Designing a minibinder against a bacterial nicotinamide-nucleotide amidohydrolase family protein

The target was a bacterial protein of the nicotinamide-nucleotide amidohydrolase family, possibly a single domain of it.

Target sequence: MTEISVLNCCALLAEKKLKIAFTESATAGALSVAFALTPYSGDIVLGSIVCYDADEKMNILNVPQELIDKHTPESSEVTRCMAVNAKKMFNKADILVAVTGLTKSGGSETEDKPVGTMYIDFIFPKYHLQIKEVFLGNSNQIVHQTIKKTADIITAHLTKTDEN

The site centred on a target strand running from Tyr127 to Val134 and a neighbouring helical stretch around Lys149 to Ala156. The starting design, an 86-residue minibinder, paired its first strand with the target strand and laid its first helix alongside.

Starting design: QDDYRIISIDLTGFKADDDDESDLLIMFVIAVALGIDDVDELLDFARENHYFDAEDNGDDEELDYWREVLEENRETIIRQAEEARR

Co-folded model of the target and the binder:
């Protein structure tokens, strides 16, 4: 149940007085909407920048053309660049999440990067986390699993001890 | 331009039966990348972060289950955590 994972994540963000922002490609705003629809959103959510078409990664978030040409628009490298540049725009965010990936055919999929491959990049206060995962299902199921995974990872980050 | 650590995790490299195992394996990689390298400490880390429920020593069956998940993936956990340190 993606709603309960997101609800729990947002409750922890609010308890800790943390701000979160997003930049999204394949999820097209669905990730940020999932957080914004919780009762906690006014305390924690700053906003989202949606760069759905590859050109908008360059036009809006200043991702270099050569990075996209080298790695494809759906890659760990492009997703990290989106995260870093979006964090500059949402400079009050404690956590920034960036997502690219392949929810349907017709893109950059390969044998090692099939449809369902999602790249989720997190800027946390002490480290970056880059996740690559292949989700099964149709486009809607891939997006829902991405939202759940994102919320679960943030929840896990917020509940671990800092001494470690 | 910042010097903070980057931890990169490819979940296709793990032997995980479901999302709960996958989620815990992510946290094991992060914990190892941050300096936790003992199996019992990793299991305590998981318990403290509510991945399984246990009294003092916990349910022996549940601890054995998660220890097996950890041990089955230990080589991959260490490899990805070491790559994060480069």
């Amino acid at each position: 149940m993606t709603e309960i994972s997101v609800l729990n994540c947002c409750a922890l963000l609010a308890e800790k007085k943390l701000k979160i922002a997003f930049t999204e490609s394949a999820t097209a705003g669905a990730l940020s909407v999932a957080f914004a629809l919780t009762p906690y959103s006014g305390d924690i959510v700053l906003g989202s920048i949606v760069c759905y078409d590859a050109d908008e990664k360059m036009n809006i978030l200043n991702v270099p053309q050569e990075l996209i040409d080298k790695h494809t628009p759906e890659s760990s490298e492009v997703t990290r660049c989106m995260a870093v540049n979006a964090k500059k725009m949402f400079n009050k965010a404690d956590i920034l999440v960036a997502v690219t990936g392949l929810t349907k055919s017709g893109g950059s999929e390969t044998e090692d990067k099939p449809v369902g491959t999602m790249y989720i990049d997190f800027i946390f206060p002490k480290y970056h986390l880059q996740i690559k995962e292949v989700f099964l299902g149709n486009s809607n199921q891939i997006v829902h699993q991405t939202i759940k995974k994102t919320a679960d990872i943030i929840t896990a980050h917020l509940t671990k001890t800092d001494e470690n | 331009q910042d010097d903070y650590r980057i931890i990169s995790i490819d979940l296709t490299g793990f032997k995980a039966d479901d999302d709960d195992e996958s989620d815990l394996l992510i946290m094991f990689v992060i914990a190892v990348a941050l300096g936790i390298d003992d199996v019992d400490e990793l299991l305590d880390f998981a318990r403290e972060n509510h991945y399984f429920d246990a009294e003092d020593n916990g349910d022996d069956e549940e601890l054995d289950y998660w220890r097996e998940v950890l041990e089955e993936n230990r080589e991959t956990i260490i490899r990805q955590a070491e790559e994060a340190r480069r």

All structures and binding effects here were computed, so they are plausible estimates rather than measurements. Each step made substitutions in the template, meaning the best design up to that point.

Step 1. Ile7Phe and Ile9Leu changed two residues of the binder's pairing strand. Ile7 had touched target Tyr127 and Leu129, and Ile9 had touched Leu129 and Ile131. Predicted affinity was lower, and the pair was dropped. No reliable pose emerged. Both substitutions removed β-branching, which suits strands, but neither could be blamed individually.

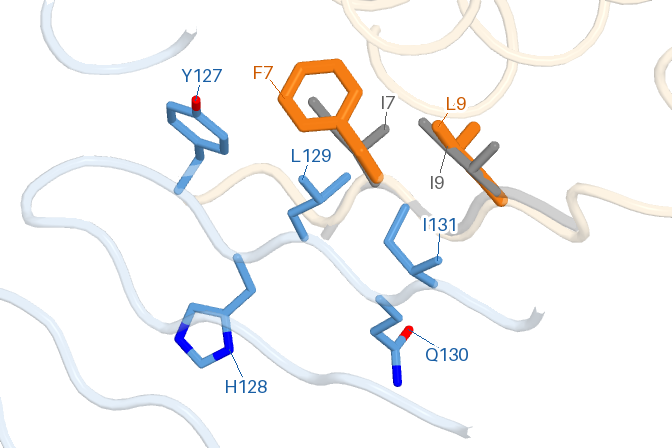
Ile7Phe and Ile9Leu beside target Tyr127 to Ile131, with old side chains in gray, new ones in orange and target residues in blue. In every panel, a dashed line is a polar contact in that particular model; a bond that most other predictions lack is treated as absent in the text.

Step 2. Glu48Lys reversed a charge in the binder's second helix, where Glu48 had only grazed target Thr161. The modelled interaction was essentially unchanged, so the template stayed. Lys48 found no lasting partner, and although binder Asn49 lost contact with target Lys160, this fringe seemed to matter little.

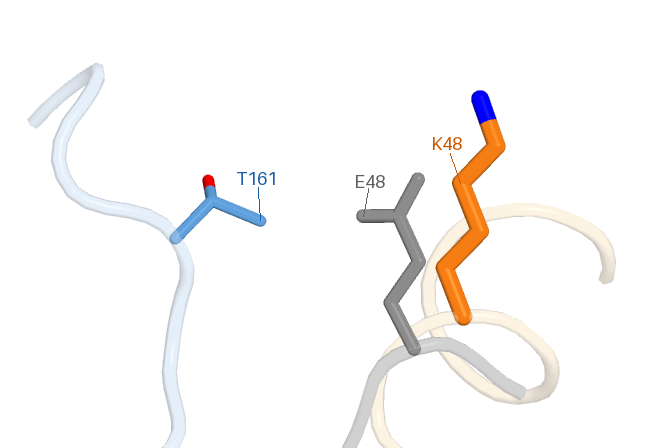
Glu48Lys near target Thr161.

Step 3. Ser8Asp replaced a strand residue that had touched and hydrogen-bonded to target Gln130. The modelled interaction got stronger, and Asp8 entered the template. It formed a salt bridge with target Arg80, which probably outweighed the lost hydrogen bond and binder Ile6's lost contacts with Arg80 and Gln130.

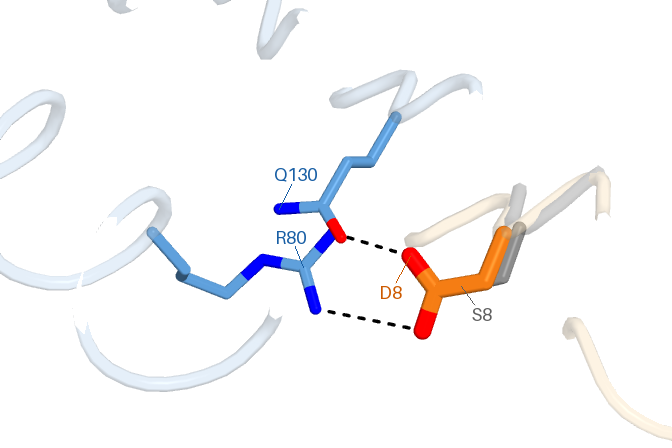
Ser8Asp with target Arg80 and Gln130.

Step 4. Ile7Ser was combined with Thr12Gln. Ile7 had rested against target Tyr127 and Leu129, and Thr12, in the loop after the strand, against Val134. The predicted effect was strongly negative, and both were discarded. The complex could not be modelled with confidence. Small, polar serine plausibly left a hydrophobic patch uncovered, though Gln12 may have contributed.

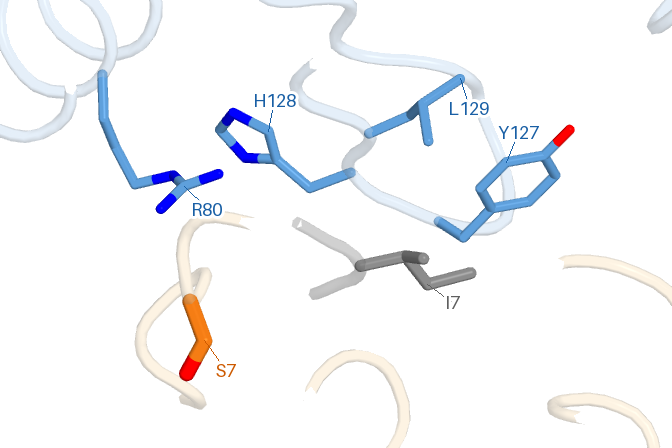
Ile7Ser, with the variant laid onto the earlier pose, near target Arg80, Tyr127, His128 and Leu129.

Step 5. Ile7His and Ile30Leu altered a strand residue and a first-helix residue that had both contacted target Tyr127 and Leu129. Predicted affinity fell sharply, and the template was retained. The binder had no dependable placement. This shared patch may need closely fitting aliphatic side chains, but the two effects were not separated.

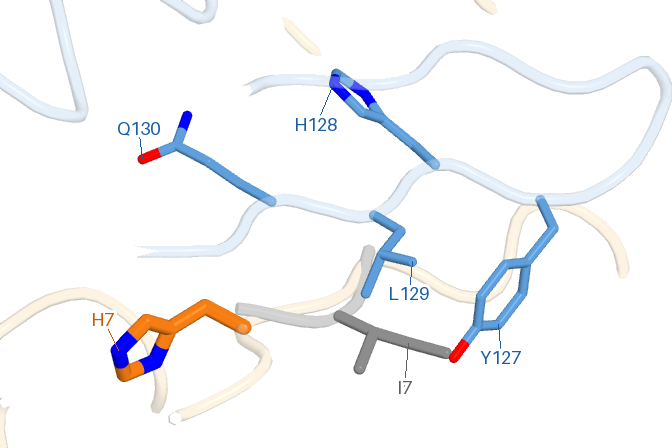
Ile7His beside target Tyr127 to Gln130.

Step 6. Arg5Lys came at the start of the binder strand, where Arg5 had made a backbone hydrogen bond with target His128. It was predicted to stabilize the complex and was kept. Lys5 made the same bond, and the only new feature was a like-charge approach of binder Arg85 to target Arg80, so the contacts did not explain the gain.

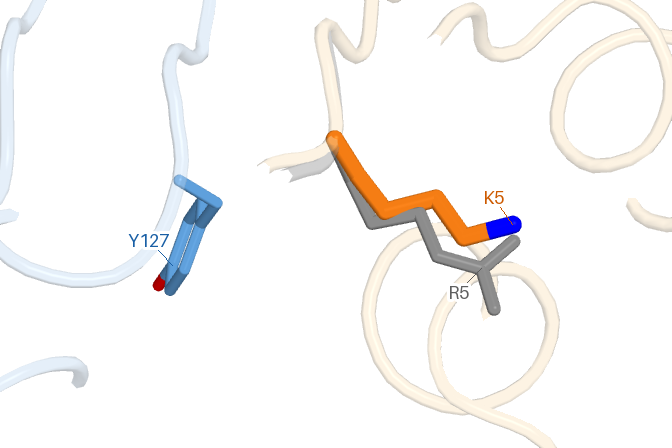
Arg5Lys near target Tyr127.

Step 7. Asp10Lys reversed the charge of a strand residue that had formed a salt bridge with target Lys132. The modelled interaction became much weaker, and Asp10 stayed. No trustworthy pose was found, most likely because an attraction had become a repulsion between two lysines.

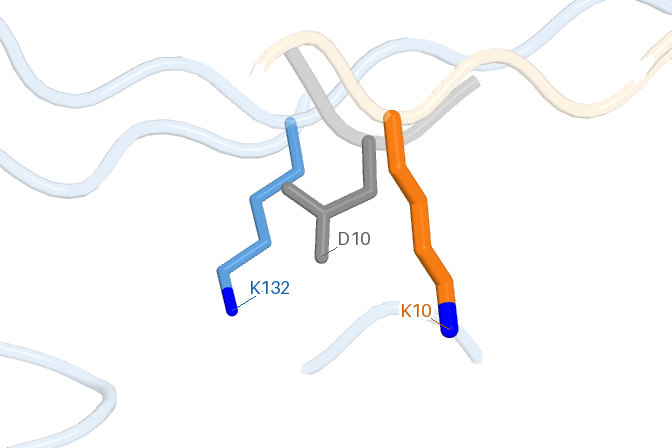
Asp10Lys facing target Lys132.

Step 8. Phe52Tyr added a hydroxyl to a binder loop residue with no persistent target contact. The predicted effect was neutral, and it was not adopted. Tyr52 also stayed clear of the target, which probably explained the indifference. Elsewhere, binder Tyr4 reached target Pro125, while binder Asn49 lost a hydrogen bond to the Thr161 backbone.

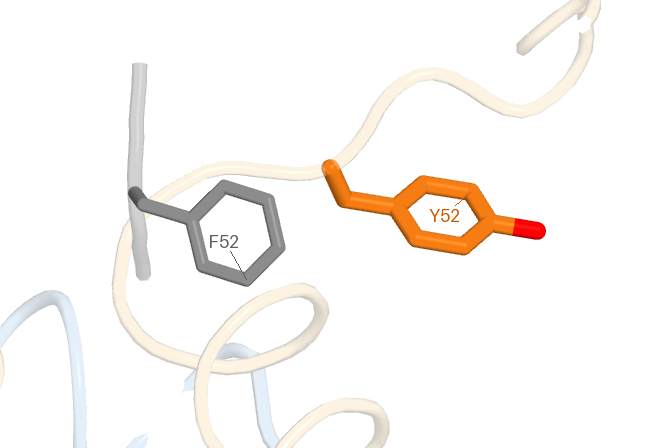
Phe52Tyr, with the old binder laid onto the new pose and no target residue close enough to draw.

Step 9. Ile9Val shortened a strand side chain that had touched target Leu129 and Ile131. Predicted affinity was higher, and Val9 was carried forward. It kept the Ile131 contact and the backbone bonds to Gln130 and Lys132. Binder Ile6 regained target Arg80, while binder Met27 lost Ala156. A smaller residue that remained β-branched may have let the strands settle together better.

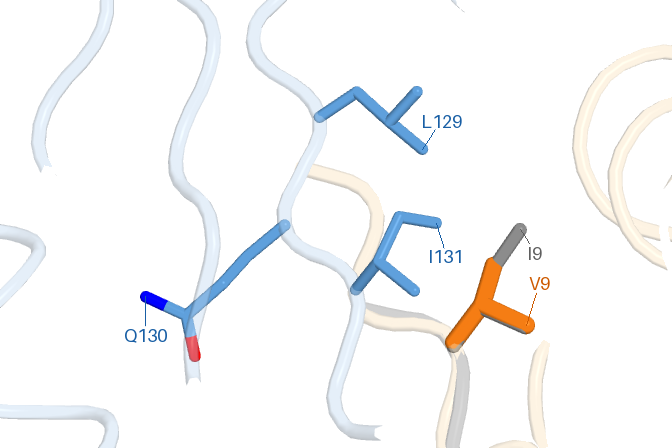
Ile9Val beside target Leu129, Gln130 and Ile131.

Step 10. Tyr4Phe removed a hydroxyl just before the binder strand. Tyr4 had hydrogen-bonded to the backbone of target Phe124 and lain against Lys126, Tyr127 and His128. The substitution was predicted to destabilize the complex and was set aside. Phe4 kept the ring contacts but lost the hydrogen bond, which may have mattered in this template.

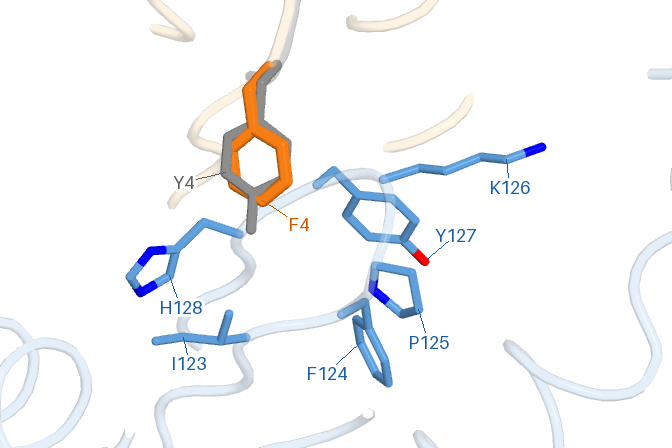
Tyr4Phe along target Ile123 to His128.

Step 11. Leu11Met and Leu34Tyr were made together. Leu11, just past the strand, had touched target Ile131 and Glu133, and Leu34, in the first helix, had touched Tyr127. The predicted effect was positive, and both joined the template. Met11 kept Glu133 and a backbone bond to Lys132, while Tyr34 kept Tyr127 and added a hydrogen bond to the Lys126 backbone. Binder Asp19 gained a salt bridge with target Lys148, and binder Asp23 and Ile26 gained contacts as the strand shed some. A better-seated helix was a plausible cause, with the credit undivided.

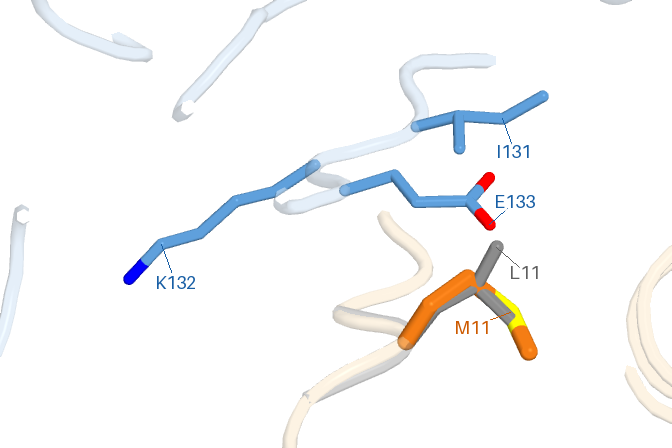
Leu11Met beside target Ile131, Lys132 and Glu133.

Step 12. Tyr4Phe was tried on the updated template, where Tyr4 bonded to the target's Phe124 backbone and touched Pro125 through His128. Predicted affinity hardly moved, and Tyr4 remained. Phe4 preserved all the ring contacts without the hydrogen bond, so the hydroxyl's value apparently depended on the rest of the interface.

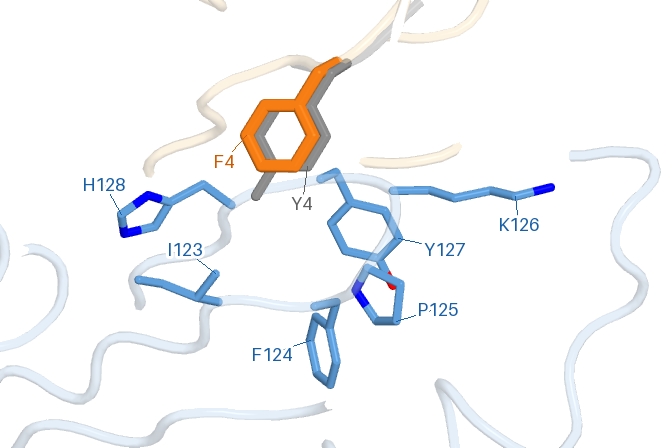
Tyr4Phe on the updated template, along target Ile123 to His128.

Step 13. Ile26Glu put a charge in the first helix, where Ile26 had nestled among target Leu129, Ile131 and Ile153. It was predicted to destabilize the complex severely and was rejected. No credible binding arrangement remained, presumably because burying a carboxylate among hydrophobic side chains is costly.

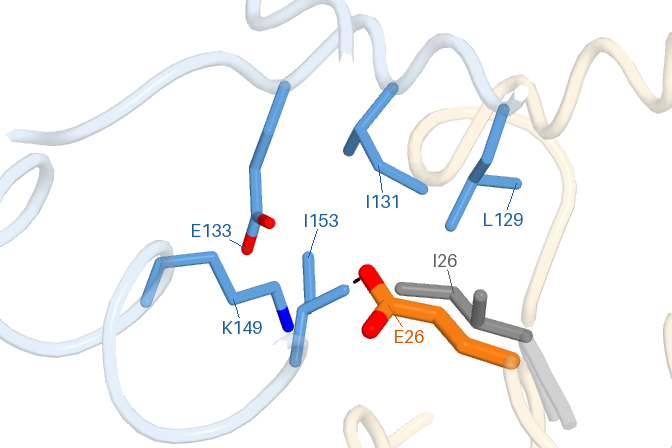
Ile26Glu near target Leu129, Ile131, Glu133, Lys149 and Ile153.

Step 14. Tyr4Trp was paired with Asp10Asn. Tyr4 had bonded to the target's Phe124 backbone and touched Pro125 through His128, and Asp10 had bridged to Lys132. The modelled interaction got weaker, leaving the template as it was. Trp4 contacted Phe124 through His128 without the hydrogen bond, Asn10 touched Lys132 without the salt bridge, and binder Asp23 lost target Ile153. The missing charge was a likely cause given step 7, though tryptophan was never tested alone.

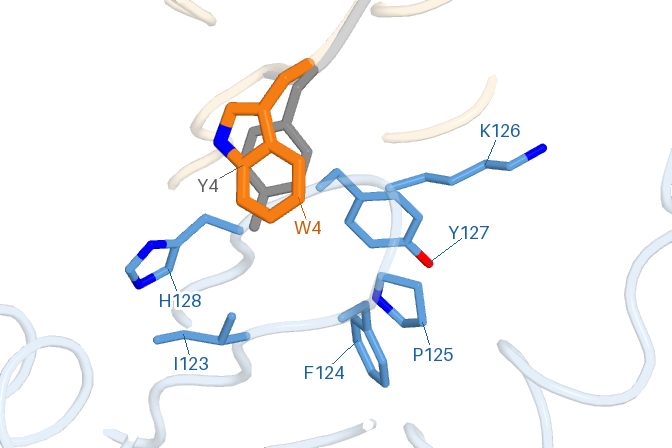
Tyr4Trp along target Ile123 to His128.

Step 15. Phe45Ile replaced a second-helix ring that had leaned on target Lys160. Predicted affinity was about the same, and Phe45 stayed. Ile45 only brushed target Asp162, while binder Asn49 lost Lys160 and binder Asp23 and Met27 lost Ile153. Those contacts apparently contributed little.

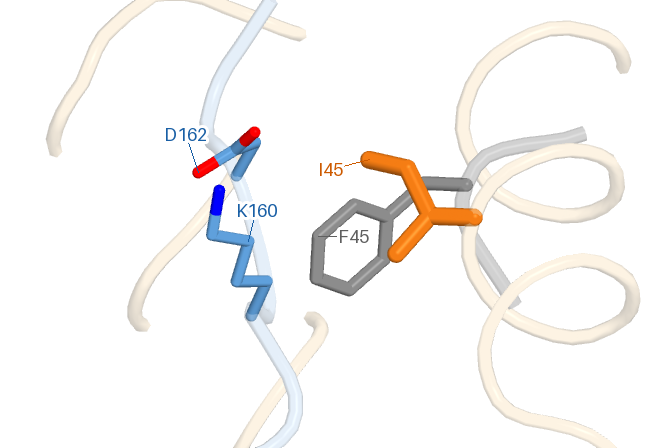
Phe45Ile near target Lys160 and Asp162.

Step 16. Ile6Val trimmed a strand residue that had touched target His128. The modelled interaction held steady, and the template kept Ile6. Valine reached His128 too, suggesting that the extra carbon was dispensable.

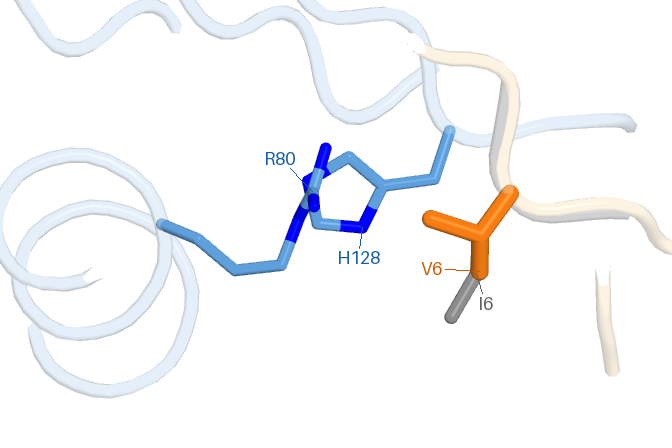
Ile6Val with target Arg80 and His128.

Step 17. Thr12Arg and Gly13Glu changed the loop after the binder strand. Thr12 had only skimmed target Lys132 and Val134, and Gly13 had no regular contact. The pair was predicted to stabilize the complex and became part of the template. Arg12 lay against Val134 and hydrogen-bonded to the backbones of target Glu111 and Asp112, while Glu13 found no steady partner. Binder Met27 traded target Ile153 for Lys160. Arginine's reach was an attractive explanation, but Glu13 could also have helped by stiffening the loop.

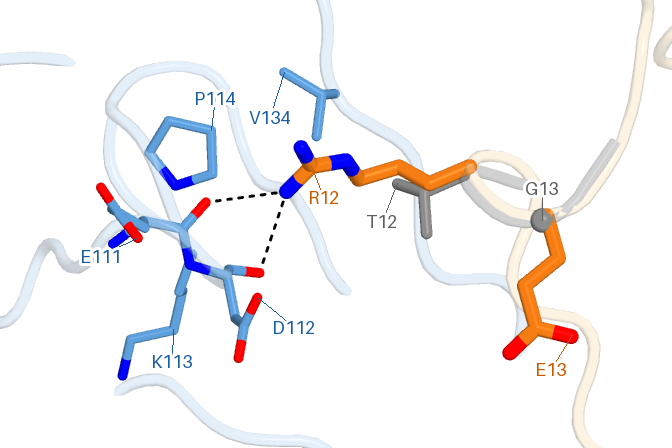
Thr12Arg and Gly13Glu near target Glu111 to Pro114 and Val134.

Step 18. Tyr34Leu restored the original helix residue, removing a tyrosine that had touched target Tyr127 and bonded to the Lys126 backbone. Predicted affinity dropped, so Tyr34 was retained. Leu34 made only faint contact with Tyr127 and no hydrogen bond. Binder Ile7 regained Tyr127, but binder Ile6, Met27 and Asn49 each lost an interaction. This lone reversal suggested that tyrosine helped in its own right, probably through both ring and hydroxyl.

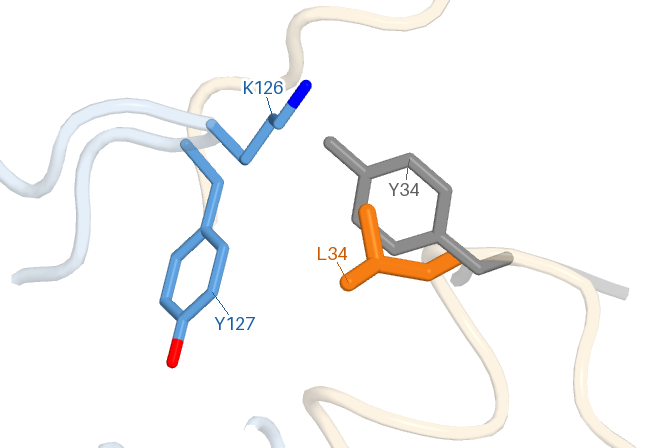
Tyr34Leu beside target Lys126 and Tyr127.

The best design overall came from step 17 and carried Arg5Lys, Ser8Asp, Ile9Val, Leu11Met, Thr12Arg, Gly13Glu and Leu34Tyr. Its predicted affinity was far higher than that of the start, and its interface was modelled with confidence.

Final design: QDDYKIIDVDMREFKADDDDESDLLIMFVIAVAYGIDDVDELLDFARENHYFDAEDNGDDEELDYWREVLEENRETIIRQAEEARR

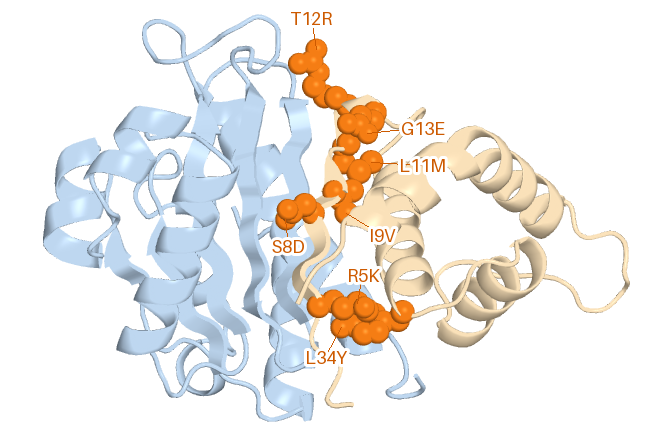
The whole final complex, with the target in pale blue, the binder in pale orange and side chains that differ from the start as orange spheres.

The predictions favored a binder strand paired with the backbone of target His128, Gln130 and Lys132, with β-branched hydrophobic residues at binder positions 7 and 9 and valine preferred at 9. Acids at binder positions 8 and 10 complemented target Arg80 and Lys132. From the helix, binder Ile26 and Ile30 covered the hydrophobic patch of target Tyr127, Leu129, Ile131 and Ile153, while binder Asp19 and Asp23, never varied, met target Lys148 and Lys149.

At the edges, the predictions favored tyrosine at binder position 34, tyrosine at 4 (phenylalanine matched it in one template), and the Arg12 and Glu13 pair. The binder substitutions tried at 6, 45, 48 and 52 made little difference. They argued against a buried charge at binder position 26, a positive charge facing target Lys132 and, less certainly because it was never changed alone, a polar or aromatic replacement for binder Ile7.